Scientist: The target is a DUF1795 domain-containing protein from a Chloroflexota bacterium, and the site spans several strands and their adjoining loops. The binder is a nanobody, numbered sequentially rather than by an antibody scheme.

Target sequence: MTESRQGEPLYYGMFKHADAKAGYAVWLPVGWTGLKMGKGHKGAVFFPESEAQDTYFSCESFKLRFAVTEQDVPVLREGFNAGLQALPGVDVESQDETVTPTLIGFDARFTFVEGEAKRKRWVRNIYWGKLQIVFIAQGSTSAEFDYWLPMFYHTMMTFEV

Starting nanobody: QVQLVETGGGLVQAGGSLRLSCATSGFTIKFFDVGWYRQAPGKERELVASISKYGRAEYADSVKGRFTISRDNAKNTISLEMNSLKPDDTAVYYCNIDAYFDDGTTNWGQGTQVTVSS

The predicted pose of the binder on its target:
Amino acid sequence: MTESRQGEPLYYGMFKHADAKAGYAVWLPVGWTGLKMGKGHKGAVFFPESEAQDTYFSCESFKLRFAVTEQDVPVLREGFNAGLQALPGVDVESQDETVTPTLIGFDARFTFVEGEAKRKRWVRNIYWGKLQIVFIAQGSTSAEFDYWLPMFYHTMMTFEV
Amino acid sequence: QVQLVETGGGLVQAGGSLRLSCATSGFTIKFFDVGWYRQAPGKERELVASISKYGRAEYADSVKGRFTISRDNAKNTISLEMNSLKPDDTAVYYCNIDAYFDDGTTNWGQGTQVTVSS
Repeated sequence: MTESRQGEPLYYGMFKHADAKAGYAVWLPVGWTGLKMGKGHKGAVFFPESEAQDTYFSCESFKLRFAVTEQDVPVLREGFNAGLQALPGVDVESQDETVTPTLIGFDARFTFVEGEAKRKRWVRNIYWGKLQIVFIAQGSTSAEFDYWLPMFYHTMMTFEV
Repeated sequence: QVQLVETGGGLVQAGGSLRLSCATSGFTIKFFDVGWYRQAPGKERELVASISKYGRAEYADSVKGRFTISRDNAKNTISLEMNSLKPDDTAVYYCNIDAYFDDGTTNWGQGTQVTVSS
């Protein structure tokens, strides 16, 4: 679809996606289609529209060998930034980090090139003890990202560990 | 609904090469590990090669150095380049995606026949 999206998406409620093996829960709009990742991965991907699979919200967790602490922040920031710069044609629009005694997070909103398309993505890399969680919200275009952003934002801000 | 279509099989002489392709529809493959499997007459289906969502490939010992798996996430395709083929490689080849669907099952396509003559 090449046209700008009209209006705001309709919101009919939320459901809780909780994955005890992955160690997180998120609240997702009713009607989004989900696929759980297979053996060897702890995560899932959710599509606001099942036929438009370049617009999605995904989550995946990783168990770390050592608990992450505040002393790790410089090395983690370097890794996060290196990951961004590895994306083709990346243009970072904003970045933030959160450092508390129990939770360390890095997030960025940016555009980049995927195949022949320019995508918009919001990544949050969350560290909680030995748990790393990567949340990705992507729009197939910047316009699609902006259309779904209110729902992406709600889901990103209500996660539980 | 996920659909898997394998192509590229055929009859080839020993020492020859084939390239198998798998087209997927109904979802994007970029979030999942993918693999090629084969089933020879009278044998159980076995994993031949897999490639993780992060790009790490693994191979069965019997095909190491001869087969190369690859993925193209933008085209939703999975490929298997087979070189130095042997009669023992004769089988129906299947691609598959390591994902859990709503009913907890994995879908298989019809496969593509590879026959290697001496």

Colleague: The structures and binding effects are all computed, and would need confirming by experiment.

Scientist: How do F31P in CDR1 and D102P in CDR3 alter the interaction?

Colleague: It is predicted to be greatly diminished. Binder F31 rests against target V45, F47 and Y56, while D102 only grazes target G34. The variant cannot be placed reliably. Losing the aromatic ring or constraining either loop with proline could be responsible.

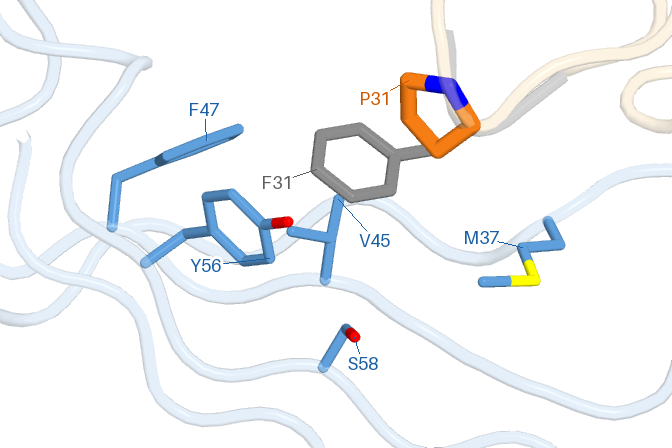
F31P is overlaid on the earlier pose near target V45, F47 and Y56, with the old side chain gray, the new orange and target residues blue. The close-ups each come from a single predicted structure, whose polar contacts are dashed; a bond that most other predictions lack is treated as absent in the text.

Scientist: How does F32V in CDR1 with D98W in CDR3 compare with the incumbent, still our starting design?

Colleague: It is predicted to bind better and becomes the incumbent. Binder W98 keeps the backbone hydrogen bond with target G38 and lies against G38 and K39, giving up the aspartate's bond to the K39 backbone. Binder D33 also gains contact with K39. V32 merely brushes target L35, where F32 covered L35 and M37, so I suspect the tryptophan supplies the gain.

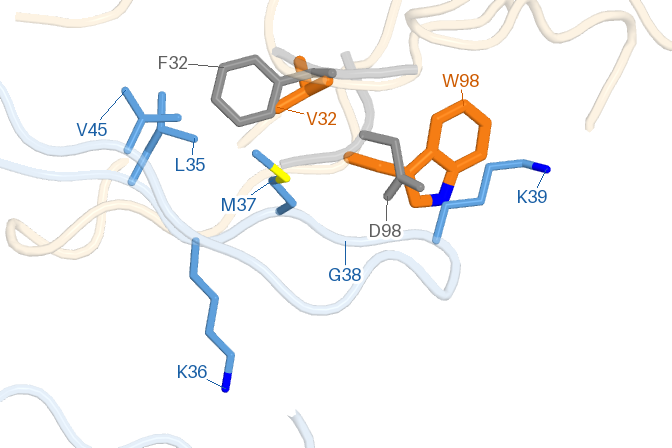
D98W and F32V are shown with target L35, M37, G38 and K39.

Scientist: Does W98L bind less well than that incumbent?

Colleague: Yes, far less well in the prediction, with no dependable pose. Leucine may be a poor substitute for a broad, flat ring over target G38 and K39. W98 stays.

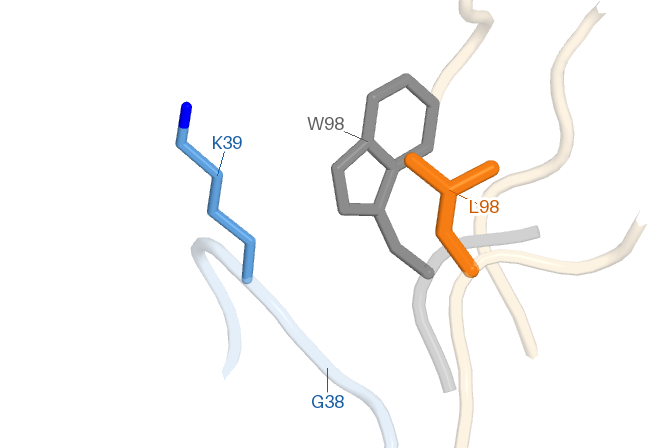
W98L is shown beside target G38 and K39.

Scientist: What do V32F and V34T, both in CDR1, do to the interaction?

Colleague: They are predicted to enhance it, and both carry forward. The restored binder F32 reaches target L35, M37 and V45, a hydrophobic patch that valine hardly touched. Binder position 34 makes no lasting contact either way. Elsewhere, binder F27 gains target F47, while Y100 loses packing against target K36 and K30 loses a salt bridge to target D54. The ring is the likelier contributor, though the mutations are not separated.

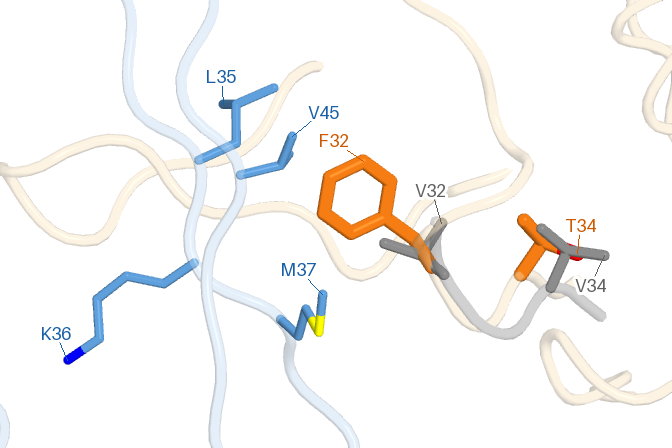
V32F and V34T are shown with target L35, M37 and V45.

Scientist: How does Y100L in CDR3 compare in affinity?

Colleague: It is expected to fall far short of the incumbent. Binder Y100 forms a backbone hydrogen bond with target K36 and covers G38; the leucine variant has no reliable pose. Glycine leaves the backbone exposed, which may suit an aromatic face.

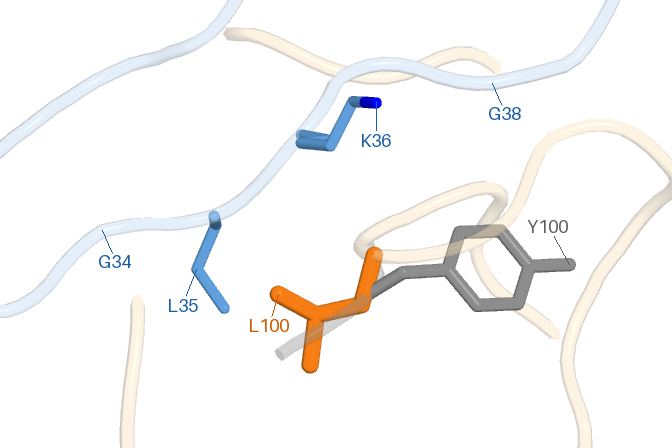
Y100L is shown near target K36 and G38.

Scientist: Does D33E in CDR1 with Y100V bind less well?

Colleague: Yes, predicted binding is much weaker. Binder E33 keeps the hydrogen bond to target H41 and adds a salt bridge to K39. V100 retains the backbone bond to target K36 but no longer covers G38. Binder F27 and K53 also lose contact with target F47 and H41, respectively. Even with binder K30 bridging to target D54 again, the new charge pairs apparently cannot compensate.

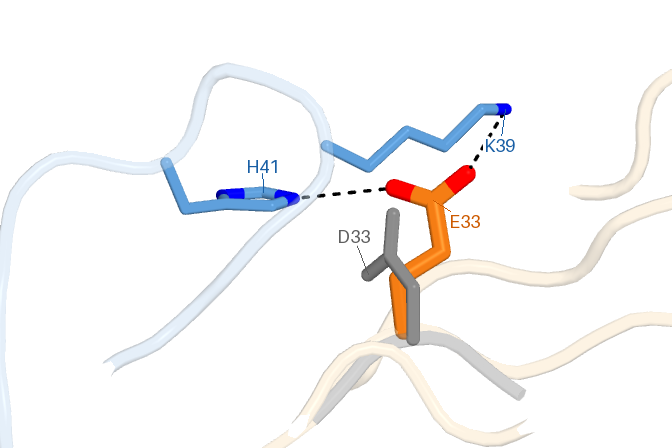
D33E is shown with target K39 and H41.

Scientist: How does F32R alter the interaction?

Colleague: The modelled interaction is sharply diminished, leaving no trustworthy pose. Replacing the ring with a charged side chain probably suits the hydrophobic target residues L35, M37 and V45 poorly.

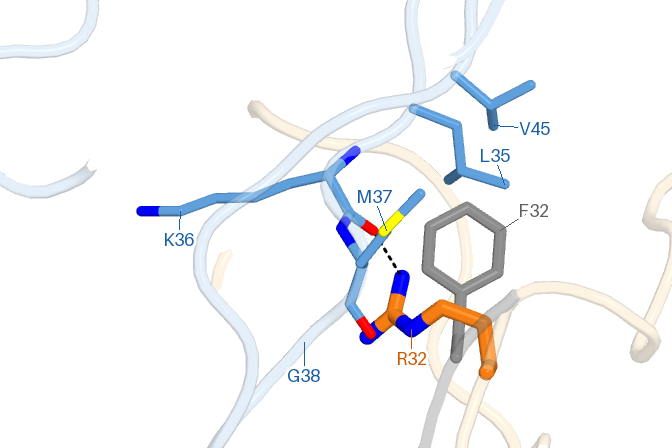
F32R is shown near target L35, M37 and V45.

Scientist: Where does Y100E stand against the incumbent?

Colleague: Far below it in predicted affinity, and its placement is uncertain. Target K36 is nearby, but offering it a negative charge does not appear to replace tyrosine's packing over G38.

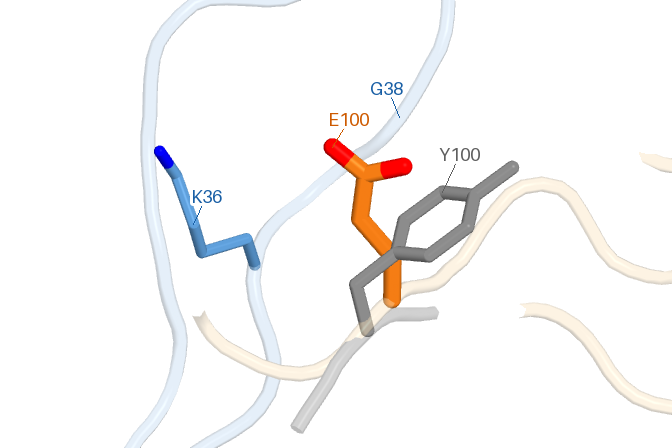
Y100E is shown beside target K36 and G38.

Scientist: Does T28S in CDR1 with Y100I weaken binding?

Colleague: Yes, it is predicted to, so neither is kept. Binder S28 holds the backbone hydrogen bond to target Q53 but loses threonine's packing there. I100 keeps the backbone bond to target K36 and touches both K36 and G38, perhaps explaining a milder loss than in the other position 100 variants. Binder F27 and K53 again lose packing, while K30 regains target D54. Neither mutation can be blamed alone.

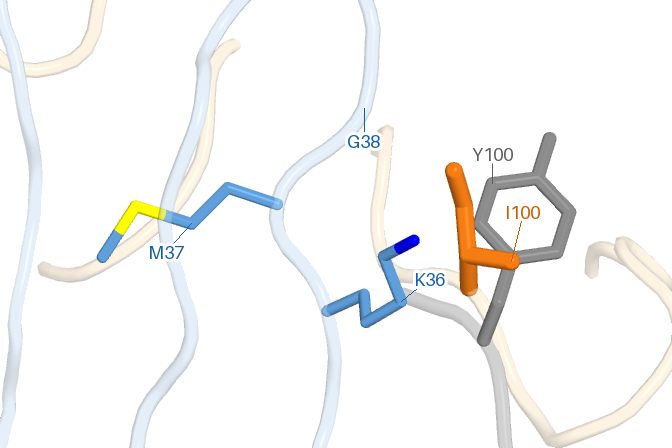
Y100I is shown with target K36, M37 and G38.

Scientist: What effect does F101W in CDR3 have?

Colleague: It enhances the computed interaction and joins the incumbent. Binder F101 contacted target L35; the larger tryptophan spans both T33 and L35, plausibly gaining by covering more of that strand. Binder K30 also recovers its salt bridge to target D54, while F27 loses target F47.

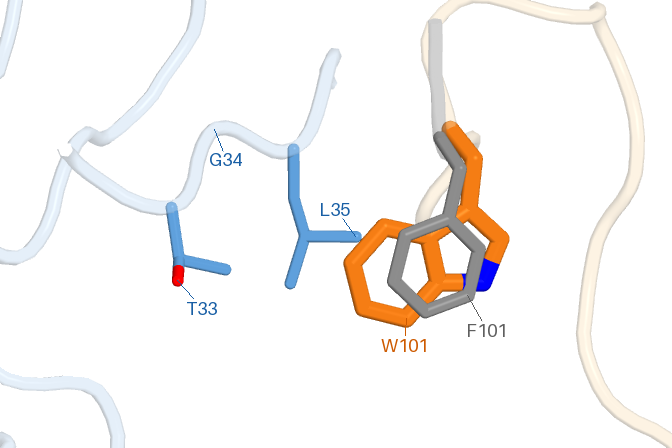
F101W is shown alongside target T33, G34 and L35.

Scientist: How does K53R in CDR2 compare with this incumbent?

Colleague: Its predicted affinity falls far short. Arginine preserves the salt bridge to target E60 but loses lysine's contact with H41. Binder D33 and W98 lose packing against target K39 and G38, respectively, although F27 regains target F47. The bulkier charged group may disturb the surrounding fit.

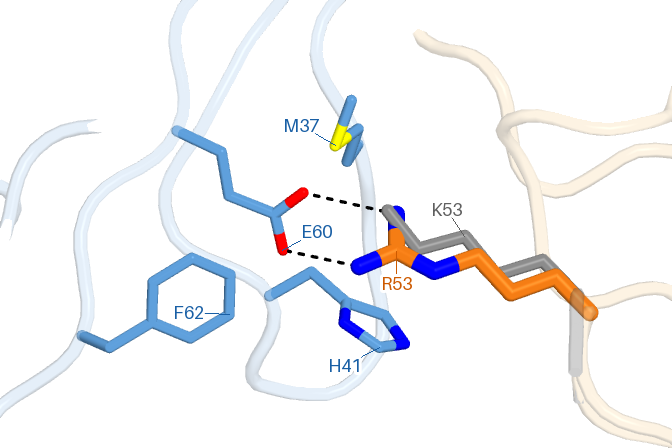
K53R is shown with target H41 and E60.

Scientist: Does F32I with S50T in CDR2 bind less well?

Colleague: Yes, much less well by prediction. Binder T50 makes fuller contact with target K39 than serine did, but I32 only skims target L35 and loses M37 and V45. Uncovering that patch is the likely cost.

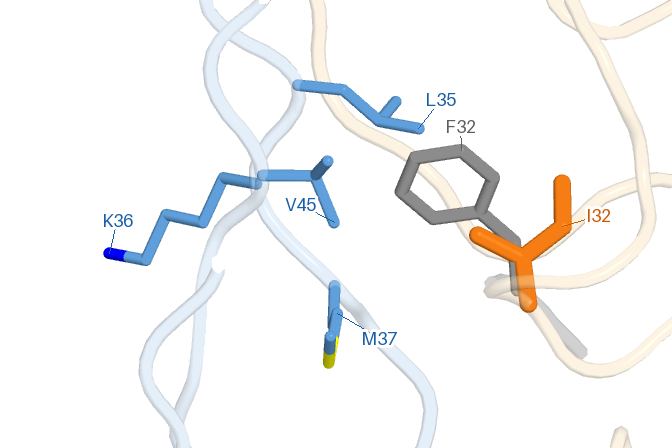
F32I is shown near target L35, M37 and V45.

Scientist: How does W98T change the interaction?

Colleague: It is predicted to be greatly diminished, with no convincing pose. A short, branched threonine probably cannot reproduce tryptophan's coverage of target G38 and K39.

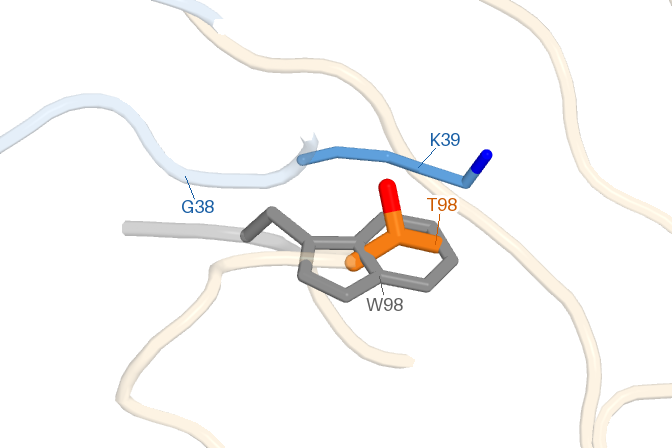
W98T is overlaid on the earlier pose beside target G38 and K39.

Scientist: How does W98D, restoring the starting residue, compare?

Colleague: It falls short in predicted affinity, so W98 remains. Binder D98 keeps the backbone bond and packing at target G38, but neither it nor binder D33 lies against K39. That supports a benefit from tryptophan. Yet aspartate costs less than leucine or threonine did, so size and hydrophobicity are not the whole explanation, and the contacts leave that difference unresolved.

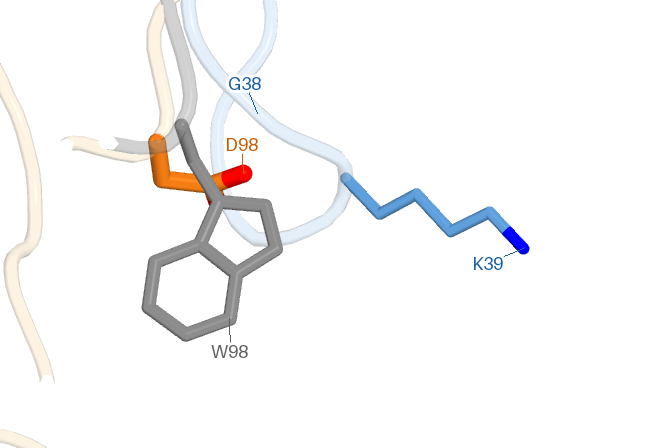
W98D is shown with target G38 and K39.

Scientist: Does F27I in CDR1 bind less well than the incumbent?

Colleague: No, it is predicted to bind better, and it is kept. Both side chains rest on target L35, so a ring seems unnecessary here. The contacts do not explain the improvement.

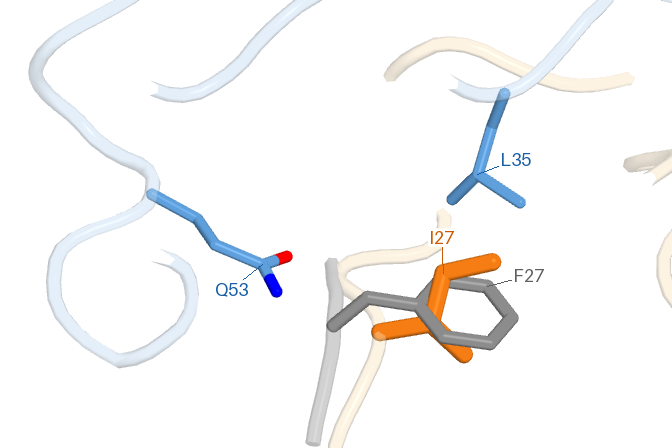
F27I is shown near target L35 and Q53.

Scientist: How do G26D in CDR1 and W101F alter the interaction?

Colleague: They diminish it in the prediction, and the incumbent stands. Binder D26 keeps glycine's backbone hydrogen bond to target Q53, while F101 holds target L35 but loses T33. That fits the earlier gain from F101W alone, though G26D may contribute too.

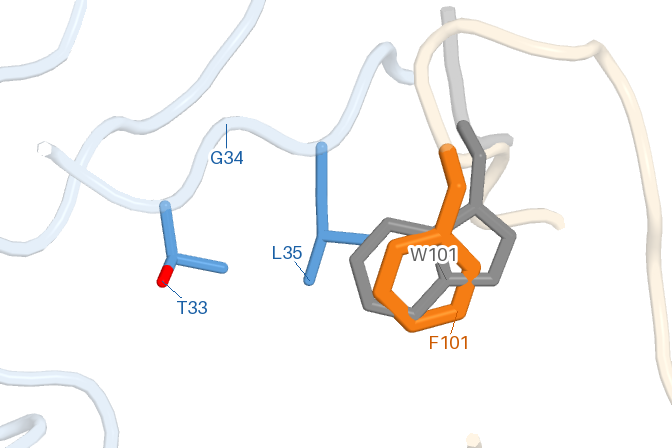
W101F is shown alongside target T33, G34 and L35.

Scientist: Which design is best overall?

Colleague: The one carrying F27I, V34T, D98W and F101W. It is predicted to bind far better than the start, with a confidently modelled interface.

Final nanobody: QVQLVETGGGLVQAGGSLRLSCATSGITIKFFDTGWYRQAPGKERELVASISKYGRAEYADSVKGRFTISRDNAKNTISLEMNSLKPDDTAVYYCNIWAYWDDGTTNWGQGTQVTVSS

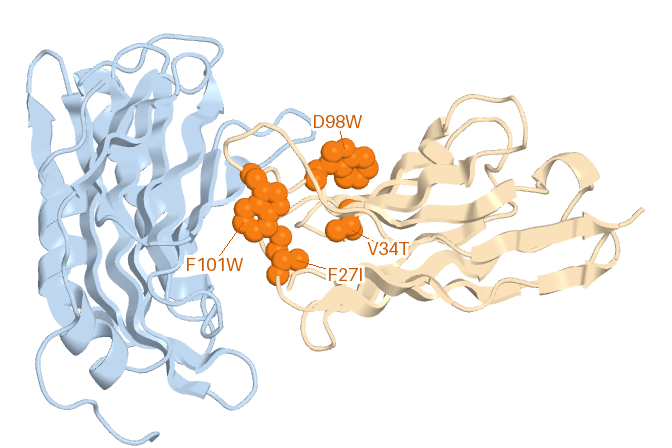
The final complex has the target in pale blue and the binder in pale orange, with side chains that differ from the start as orange spheres.

Scientist: What does this target want from a binder?

Colleague: The predictions favor aromatic coverage. In CDR1, binder F31 covers target V45, F47 and Y56, and F32 covers target L35, M37 and V45. In CDR3, W98, Y100 and W101 line the target from T33 to K39, with backbone hydrogen bonds to G38 and K36. Binder position 27 is an exception, preferring isoleucine to phenylalanine.

Around that core, the favored design keeps polar links: binder G26 and T28 to target Q53, K30 to target D54 and E114, D33 to target H41, and K53 to target E60. The predictions argue against replacing the rings at binder positions 32, 98 and 100 with aliphatic or charged side chains, against the paired prolines at 31 and 102, and against arginine at 53, even though it preserves the charge.